# Side-chain swaps in a minibinder against a Lysinibacillus head decoration protein

The target is the head decoration protein from Lysinibacillus.

Target sequence: MKLNEQVGSYEPNNLVYDTAFPIQAGSAKLKGGQGLLLQGTIIGKNSEGEYLVASSTATTPIIADVILADDVDTGSEPGKSVFAETYISGSFNSDALLTDGTDKVSVHYDVLRTKGIYLKASI

Starting binder sequence: SEEDRIYEEMLAFLDRALEEAGLSEERRRRLRRMAEDAIRRALKAGVRDEATIFRLLRMIVGQ

In silico complex, binder last:
Amino acid sequence: MKLNEQVGSYEPNNLVYDTAFPIQAGSAKLKGGQGLLLQGTIIGKNSEGEYLVASSTATTPIIADVILADDVDTGSEPGKSVFAETYISGSFNSDALLTDGTDKVSVHYDVLRTKGIYLKASI
Amino acid sequence: SEEDRIYEEMLAFLDRALEEAGLSEERRRRLRRMAEDAIRRALKAGVRDEATIFRLLRMIVGQ
């Protein structure tokens, strides 16, 4: 499975919309204690440089920054952060992204676009 | 098994949530498949806490 083209061509969950705009990968330090986070979650950096699920309505808002590229178990301990792979640019299927459960994906569209992350809906 | 029971309970919750969302049949099926996969992956990772699984489902269905 993993032996075939992965990044930049095909995703089983249709996360990547197309490759007309190149996908760029990065790394992010996920704050511990968030439990299991799934591939496609929109995440952003807090004031200490650790990543949390993006949220416009939380008491301390987290501005959308990148897309989580893998499933990651961040555990239950806030002090035990975990590094994870991210997508820092590319074209992504908005139907395949995850938010904080309250925000609609569209809330993050403009900010992500300024970072080279373009969200498109499947028809 | 306990895993099978949790899986079925979470699917039942998911099906009710998707019914109430008023989605097209195609989108409902897609979100359901994503959610089924997410529940399965959480159980495989050893997650048994229903609150954690509910959170994942809300993140999927809330889009």

All structures and binding effects described here are computed predictions, not measurements.

## 1. Position 45

Swapping A to M at position 45, in the binder's second helix, gives a predicted gain, and this candidate becomes the incumbent. A45 makes no lasting contact, whereas M45 lies against target L36 and D71. The longer, flexible side chain probably spans a gap that alanine cannot.

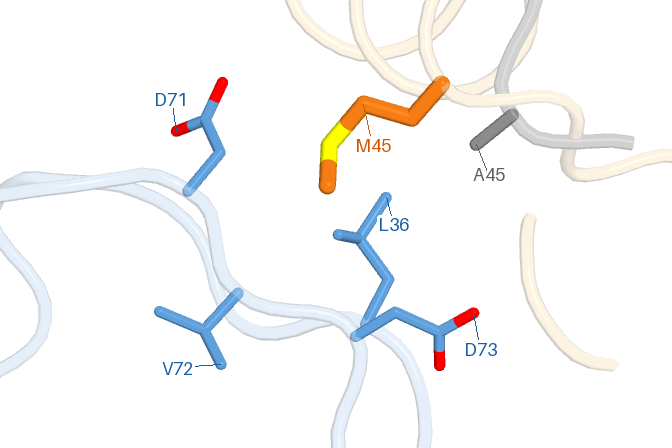
A (gray) to M (orange) at binder position 45, with target L36, D71, V72 and D73 in blue. Here and below, any dashes link polar atoms that lie close in one sampled model; a bond that most other predictions lack is treated as absent in the text.

## 2. Position 41

The candidate with R to L at position 41, in helix 2, ranks worse than the incumbent. R41 forms a salt bridge with target D71, which uncharged leucine cannot supply. That loss is a plausible cause, although the new complex cannot be modelled reliably.

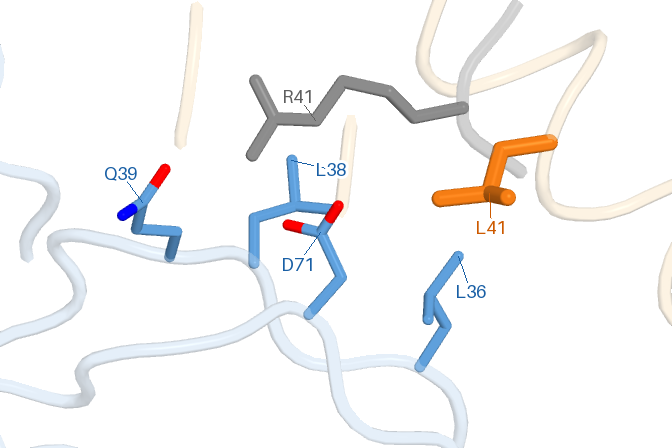
R to L at position 41, with target L36, L38, Q39 and D71.

## 3. Position 42

With A to Y at position 42, also in helix 2, the design is far less likely to bind, by the model. A42 only grazes target L36. The tyrosine variant has no dependable bound structure, so crowding by its large ring remains an inference.

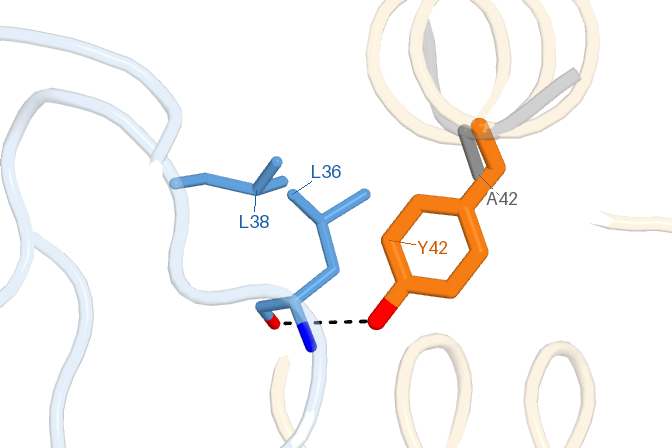
A to Y at position 42, beside target L36 and L38.

## 4. Position 56

L to F at position 56, in helix 3, scores below the incumbent. L56 rests against target L36 and L38. Phenylalanine is also hydrophobic, but its rigid ring may be too bulky for this patch; its placement is too uncertain to confirm that.

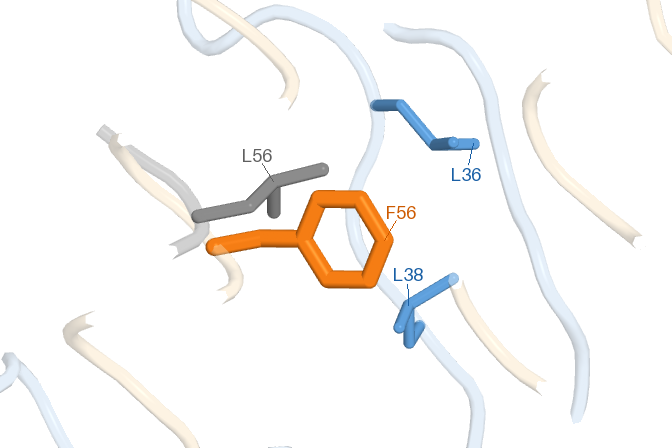
L to F at position 56, with target L36 and L38.

## 5. Position 62

G to R at position 62, at the end of helix 3, is inferior by the score. Either residue merely brushes target G101, and binder M59 picks up a contact with that same glycine. These contacts do not explain the loss.

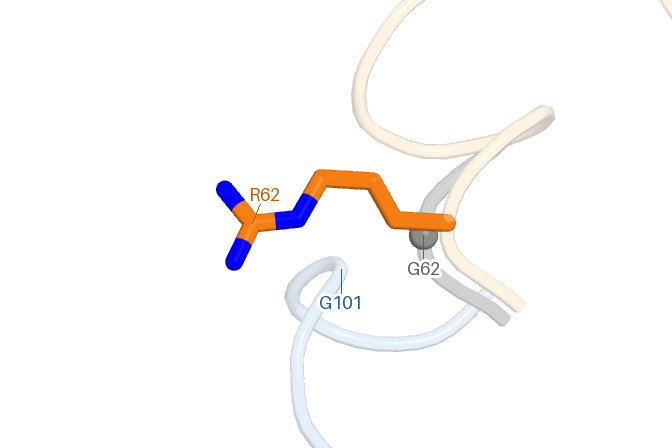
G to R at position 62, near target G101.

## 6. Position 56

L to A at position 56 brings a large predicted gain and is carried forward. Alanine still meets target L36 and L38, and other binder residues join in: A38 and I60 reach target L38, and T52 reaches target L36. The smaller side chain appears to let both helices settle closer around the target's leucines, so trimming one residue broadens the packing.

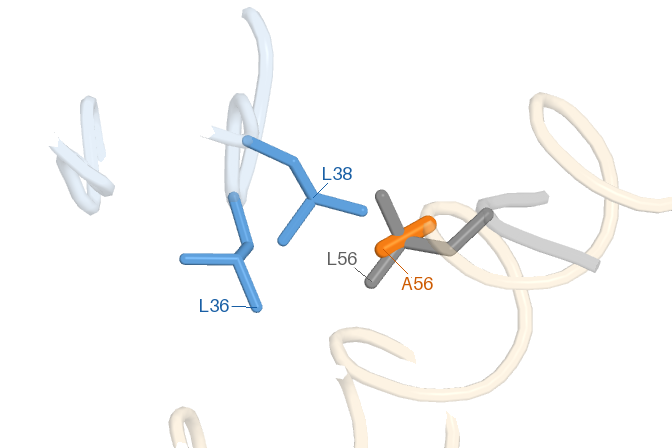
L to A at position 56, with target L36 and L38.

## 7. Position 37

D to L at position 37, in helix 2, ranks worse. D37 sits against target P12, while leucine hardly reaches it. A more hydrophobic side chain seems to offer little when its shape fits the neighboring surface less well.

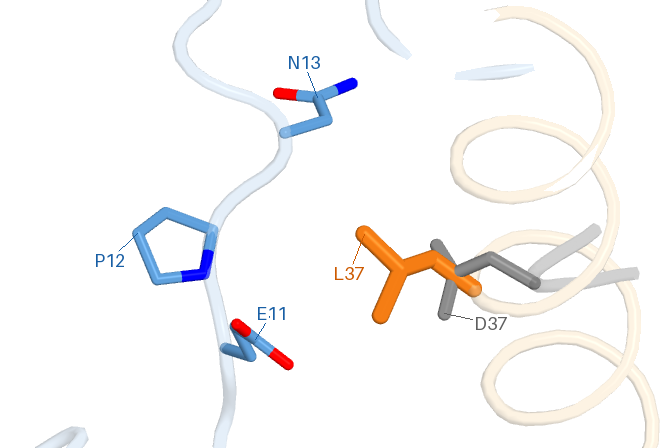
D to L at position 37, with target E11, P12 and N13.

## 8. Position 52

T to S at position 52, in helix 3, is superior by the score and joins the incumbent. T52 packs against target L36, whereas serine hydrogen-bonds to that residue's backbone.

The binder also shifts. Its M45 reaches target V72, its V47 meets target D73, and its Q63 bonds to the backbone of target D95. Binder A56 and Q63 lose their packing against target L36 and L98, respectively. Removing threonine's methyl group may free the hydroxyl to approach the backbone, though the gain could also come from the wider rearrangement.

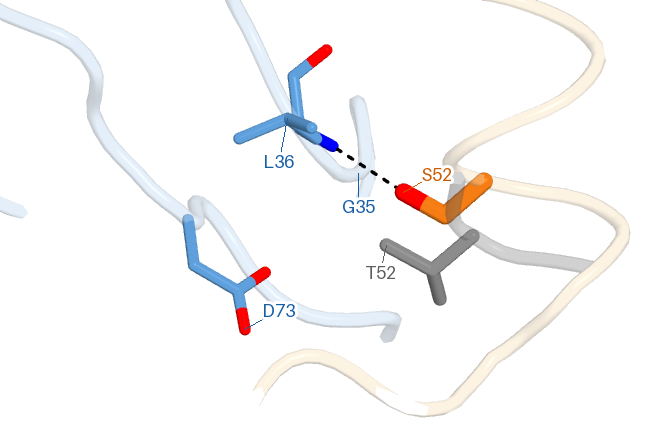
T to S at position 52, with target G35, L36 and D73.

## 9. Position 55

R to L at position 55, in helix 3, gives a predicted loss. R55 lightly touches target Q34, and leucine finds no stable partner. Binder A56 and Q63 recover their earlier packing, but S52 and Q63 lose their hydrogen bonds to the target backbone at L36 and D95. Those bonds may be worth more than the restored packing.

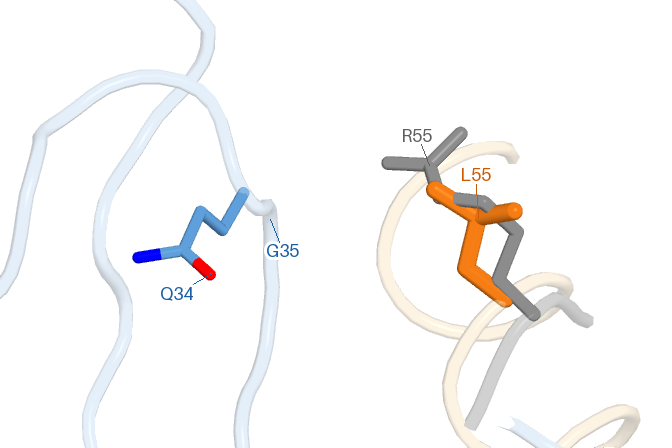
R to L at position 55, near target Q34 and G35.

## 10. Position 62

G to A at position 62 scores about level with the incumbent, which keeps its glycine. G62 skims target G101 and K104, while alanine sits more firmly against G101. The added methyl contact seems to matter little.

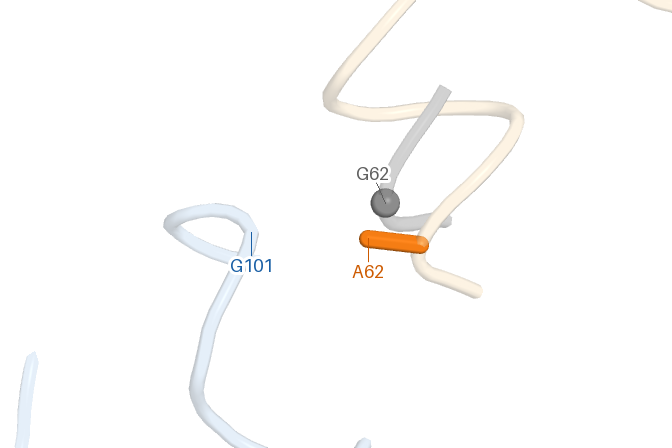
G to A at position 62, beside target G101.

## 11. Position 45

M to V at position 45 ranks far worse. M45 covers target L36, D71 and V72, but valine holds none of them, and binder M34 also parts from target A96. Since alanine likewise falls short here, the position appears to need reach as well as hydrophobicity.

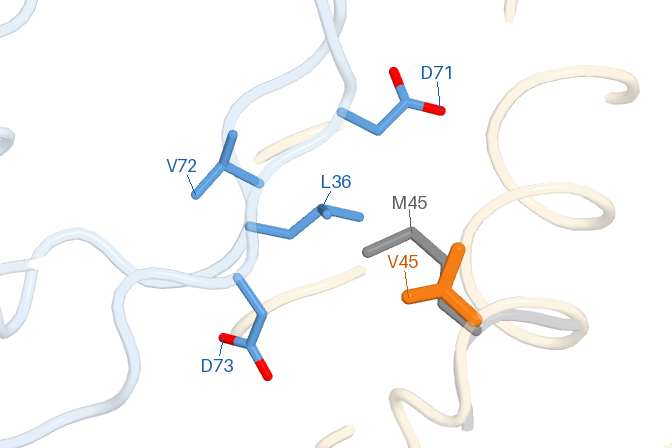
M to V at position 45, with target L36, D71, V72 and D73.

## 12. Position 59

M to N at position 59, in helix 3, makes the design less likely to bind, by the model. M59 contacts target V53, whereas asparagine lies against target D100 and G101. Binder Q63 moves its backbone hydrogen bond from target D95 to T99 and regains target L98. These contacts apparently do not replace methionine's nonpolar fit against valine.

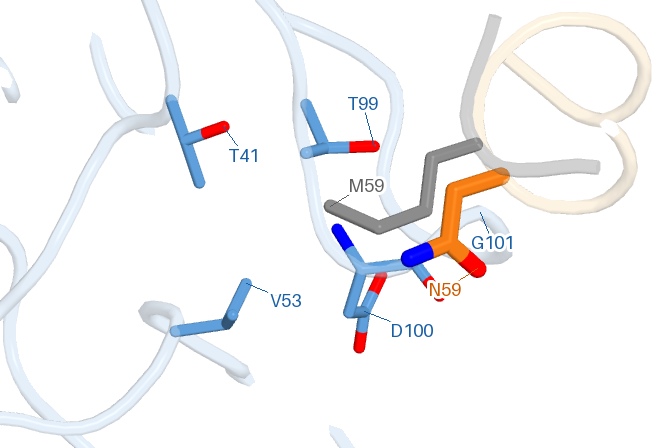
M to N at position 59, with target T41, V53, T99, D100 and G101.

## 13. Position 56

A to K at position 56 scores far below the incumbent. A56 sits against target L38, and the lysine variant cannot be placed with confidence. A long, charged side chain probably suits this tight, nonpolar site poorly.

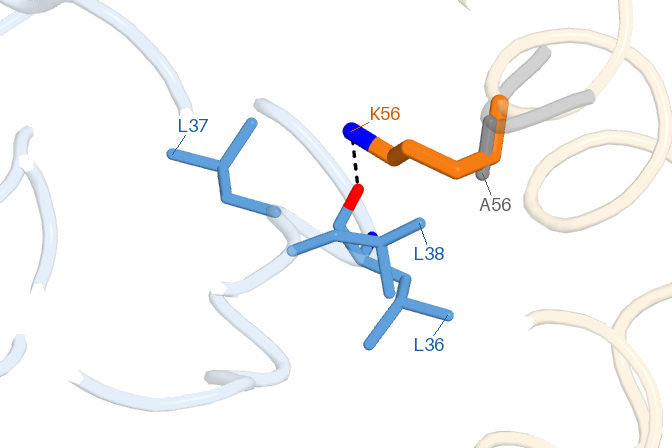
A to K at position 56, with target L36, L37 and L38.

## 14. Position 54

F to E at position 54, in helix 3, ranks better, and the candidate replaces the incumbent. Neither residue keeps contact with the target, although binder A56 regains target L36. The benefit is presumably indirect: glutamate may suit an outward-facing position better than an aromatic ring, but the contacts do not establish this.

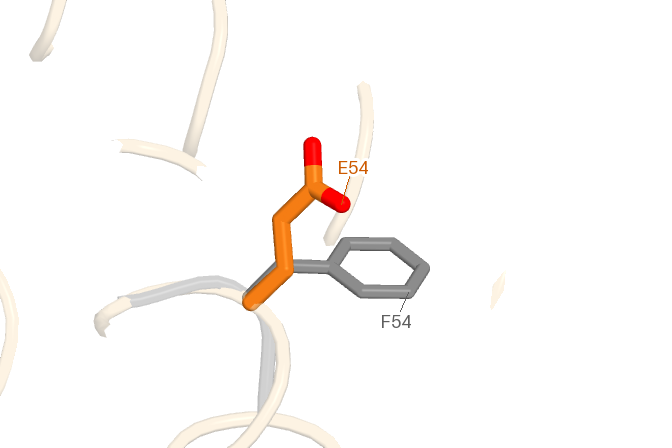
F to E at position 54, with no target residue near enough to show.

## 15. Position 56

A to I at position 56 produces a large predicted loss. Isoleucine touches target L36 and L38 just as alanine does. However, binder A38 separates from target L38, binder V47 leaves target D73, and binder S52 loses its backbone hydrogen bond. The branched side chain likely props the interface open, consistent with the results for leucine, phenylalanine and lysine.

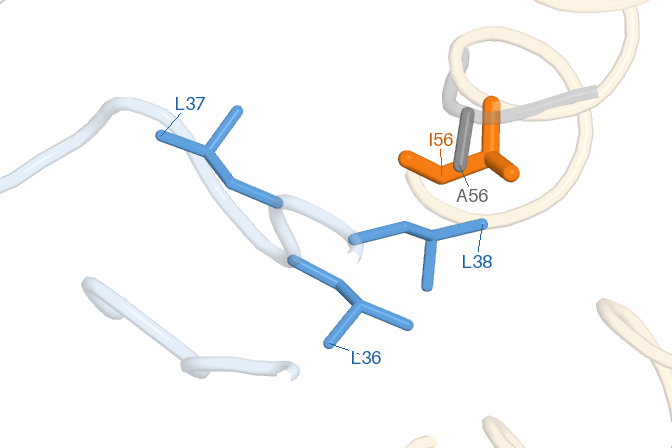
A to I at position 56, with target L36, L37 and L38.

## 16. Position 58

R to Q at position 58, in helix 3, leaves the ranking essentially unchanged and is not kept. Both residues make only glancing contact with target G101, suggesting that the charge matters little. Binder M34 loses its contact with target A96 at no evident cost.

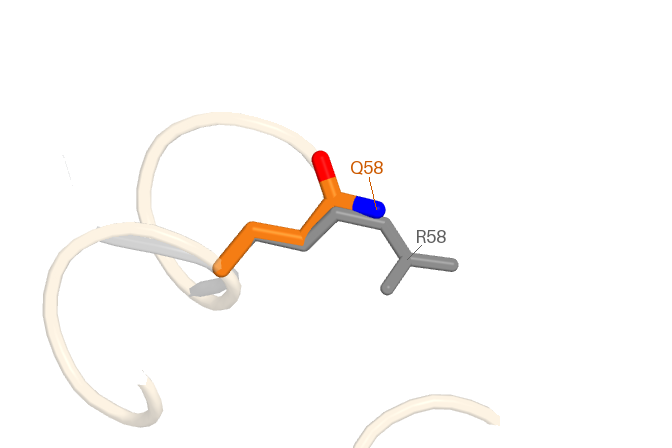
R to Q at position 58, with no target residue within drawing range.

## 17. Position 38

A to M at position 38, in helix 2, is far inferior by the score. Both side chains meet target L38, but with methionine, binder A56 loses target L36. Binder R27 also moves away from the like-charged target K104, which does not offset the loss. Extra bulk probably prevents a close approach here.

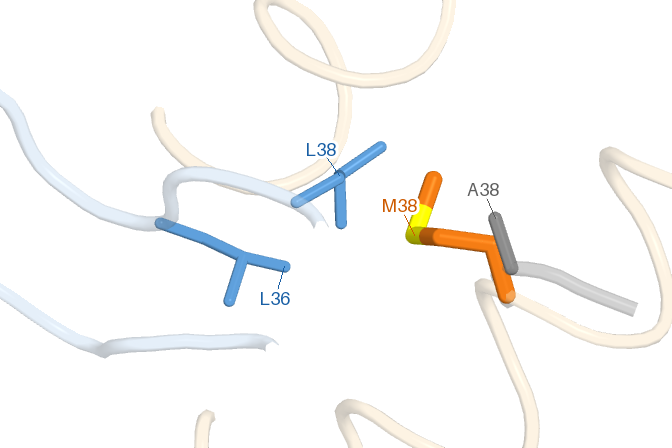
A to M at binder position 38, with target L36 and L38.

## 18. Position 62

G to A at position 62, now alongside binder E54, roughly ties with the incumbent and is not adopted. Glycine grazes target G101 and D103, while alanine rests against G101, again without a predicted benefit.

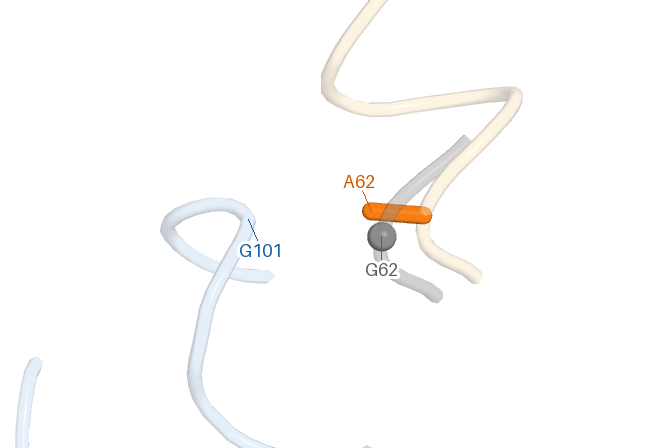
G to A at position 62, next to target G101.

## 19. Position 62

G to R at position 62, on that same incumbent, ranks about the same, so glycine stays. Arginine turns a light touch on target G101 into packing. Binder R27 leaves the like-charged target K104, while binder R55 loses its hydrogen bond to the backbone of target Q34. These effects may cancel, and the swap's earlier loss suggests that its cost depends on the surrounding sequence.

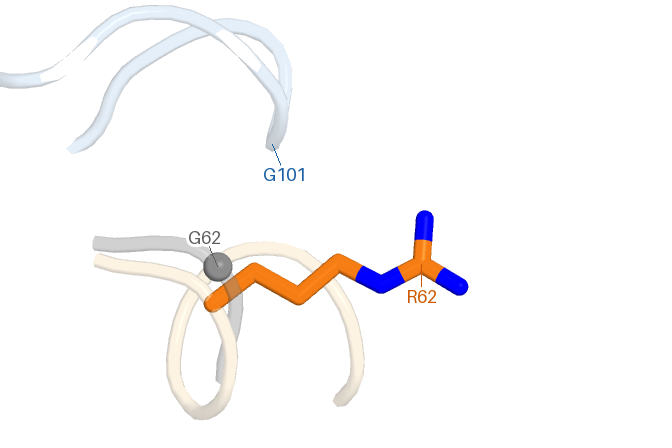
G to R at position 62, with target G101.

## What the target wants from a binder

The best design is candidate 14, which ranks far better than the start and carries M45, S52, E54 and A56.

Final binder sequence: SEEDRIYEEMLAFLDRALEEAGLSEERRRRLRRMAEDAIRRALKMGVRDEASIERALRMIVGQ

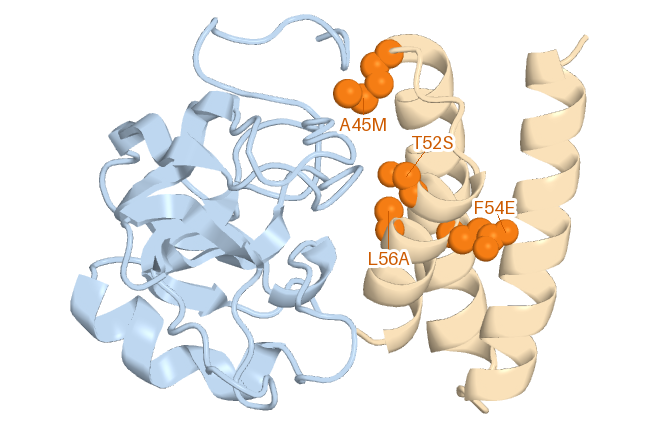
The final complex, with the target in pale blue, the binder in pale orange and side chains that differ from the start as orange spheres.

The predictions favor a close fit around target L36 and L38. That means small side chains at binder positions 38, 42 and 56, a long nonpolar methionine at 45, and serine at 52 to bond with the target backbone. Binder M59 and I60 extend the nonpolar surface to target V53 and L98.

Around this core, the model favors keeping binder R41 paired with target D71, R55 by the backbone of target Q34, and aspartate at 37. Binder R30 and Q63 add hydrogen bonds to the target backbone around D95, though neither is varied. Glutamate is preferred to phenylalanine at 54, away from the contact surface, while the swaps at 58 and 62 offer no gain.

The predictions argue against bulk facing the target's leucine pair, a short side chain at 45, asparagine at 59, and leucine in place of the charged residues at 37, 41 and 55.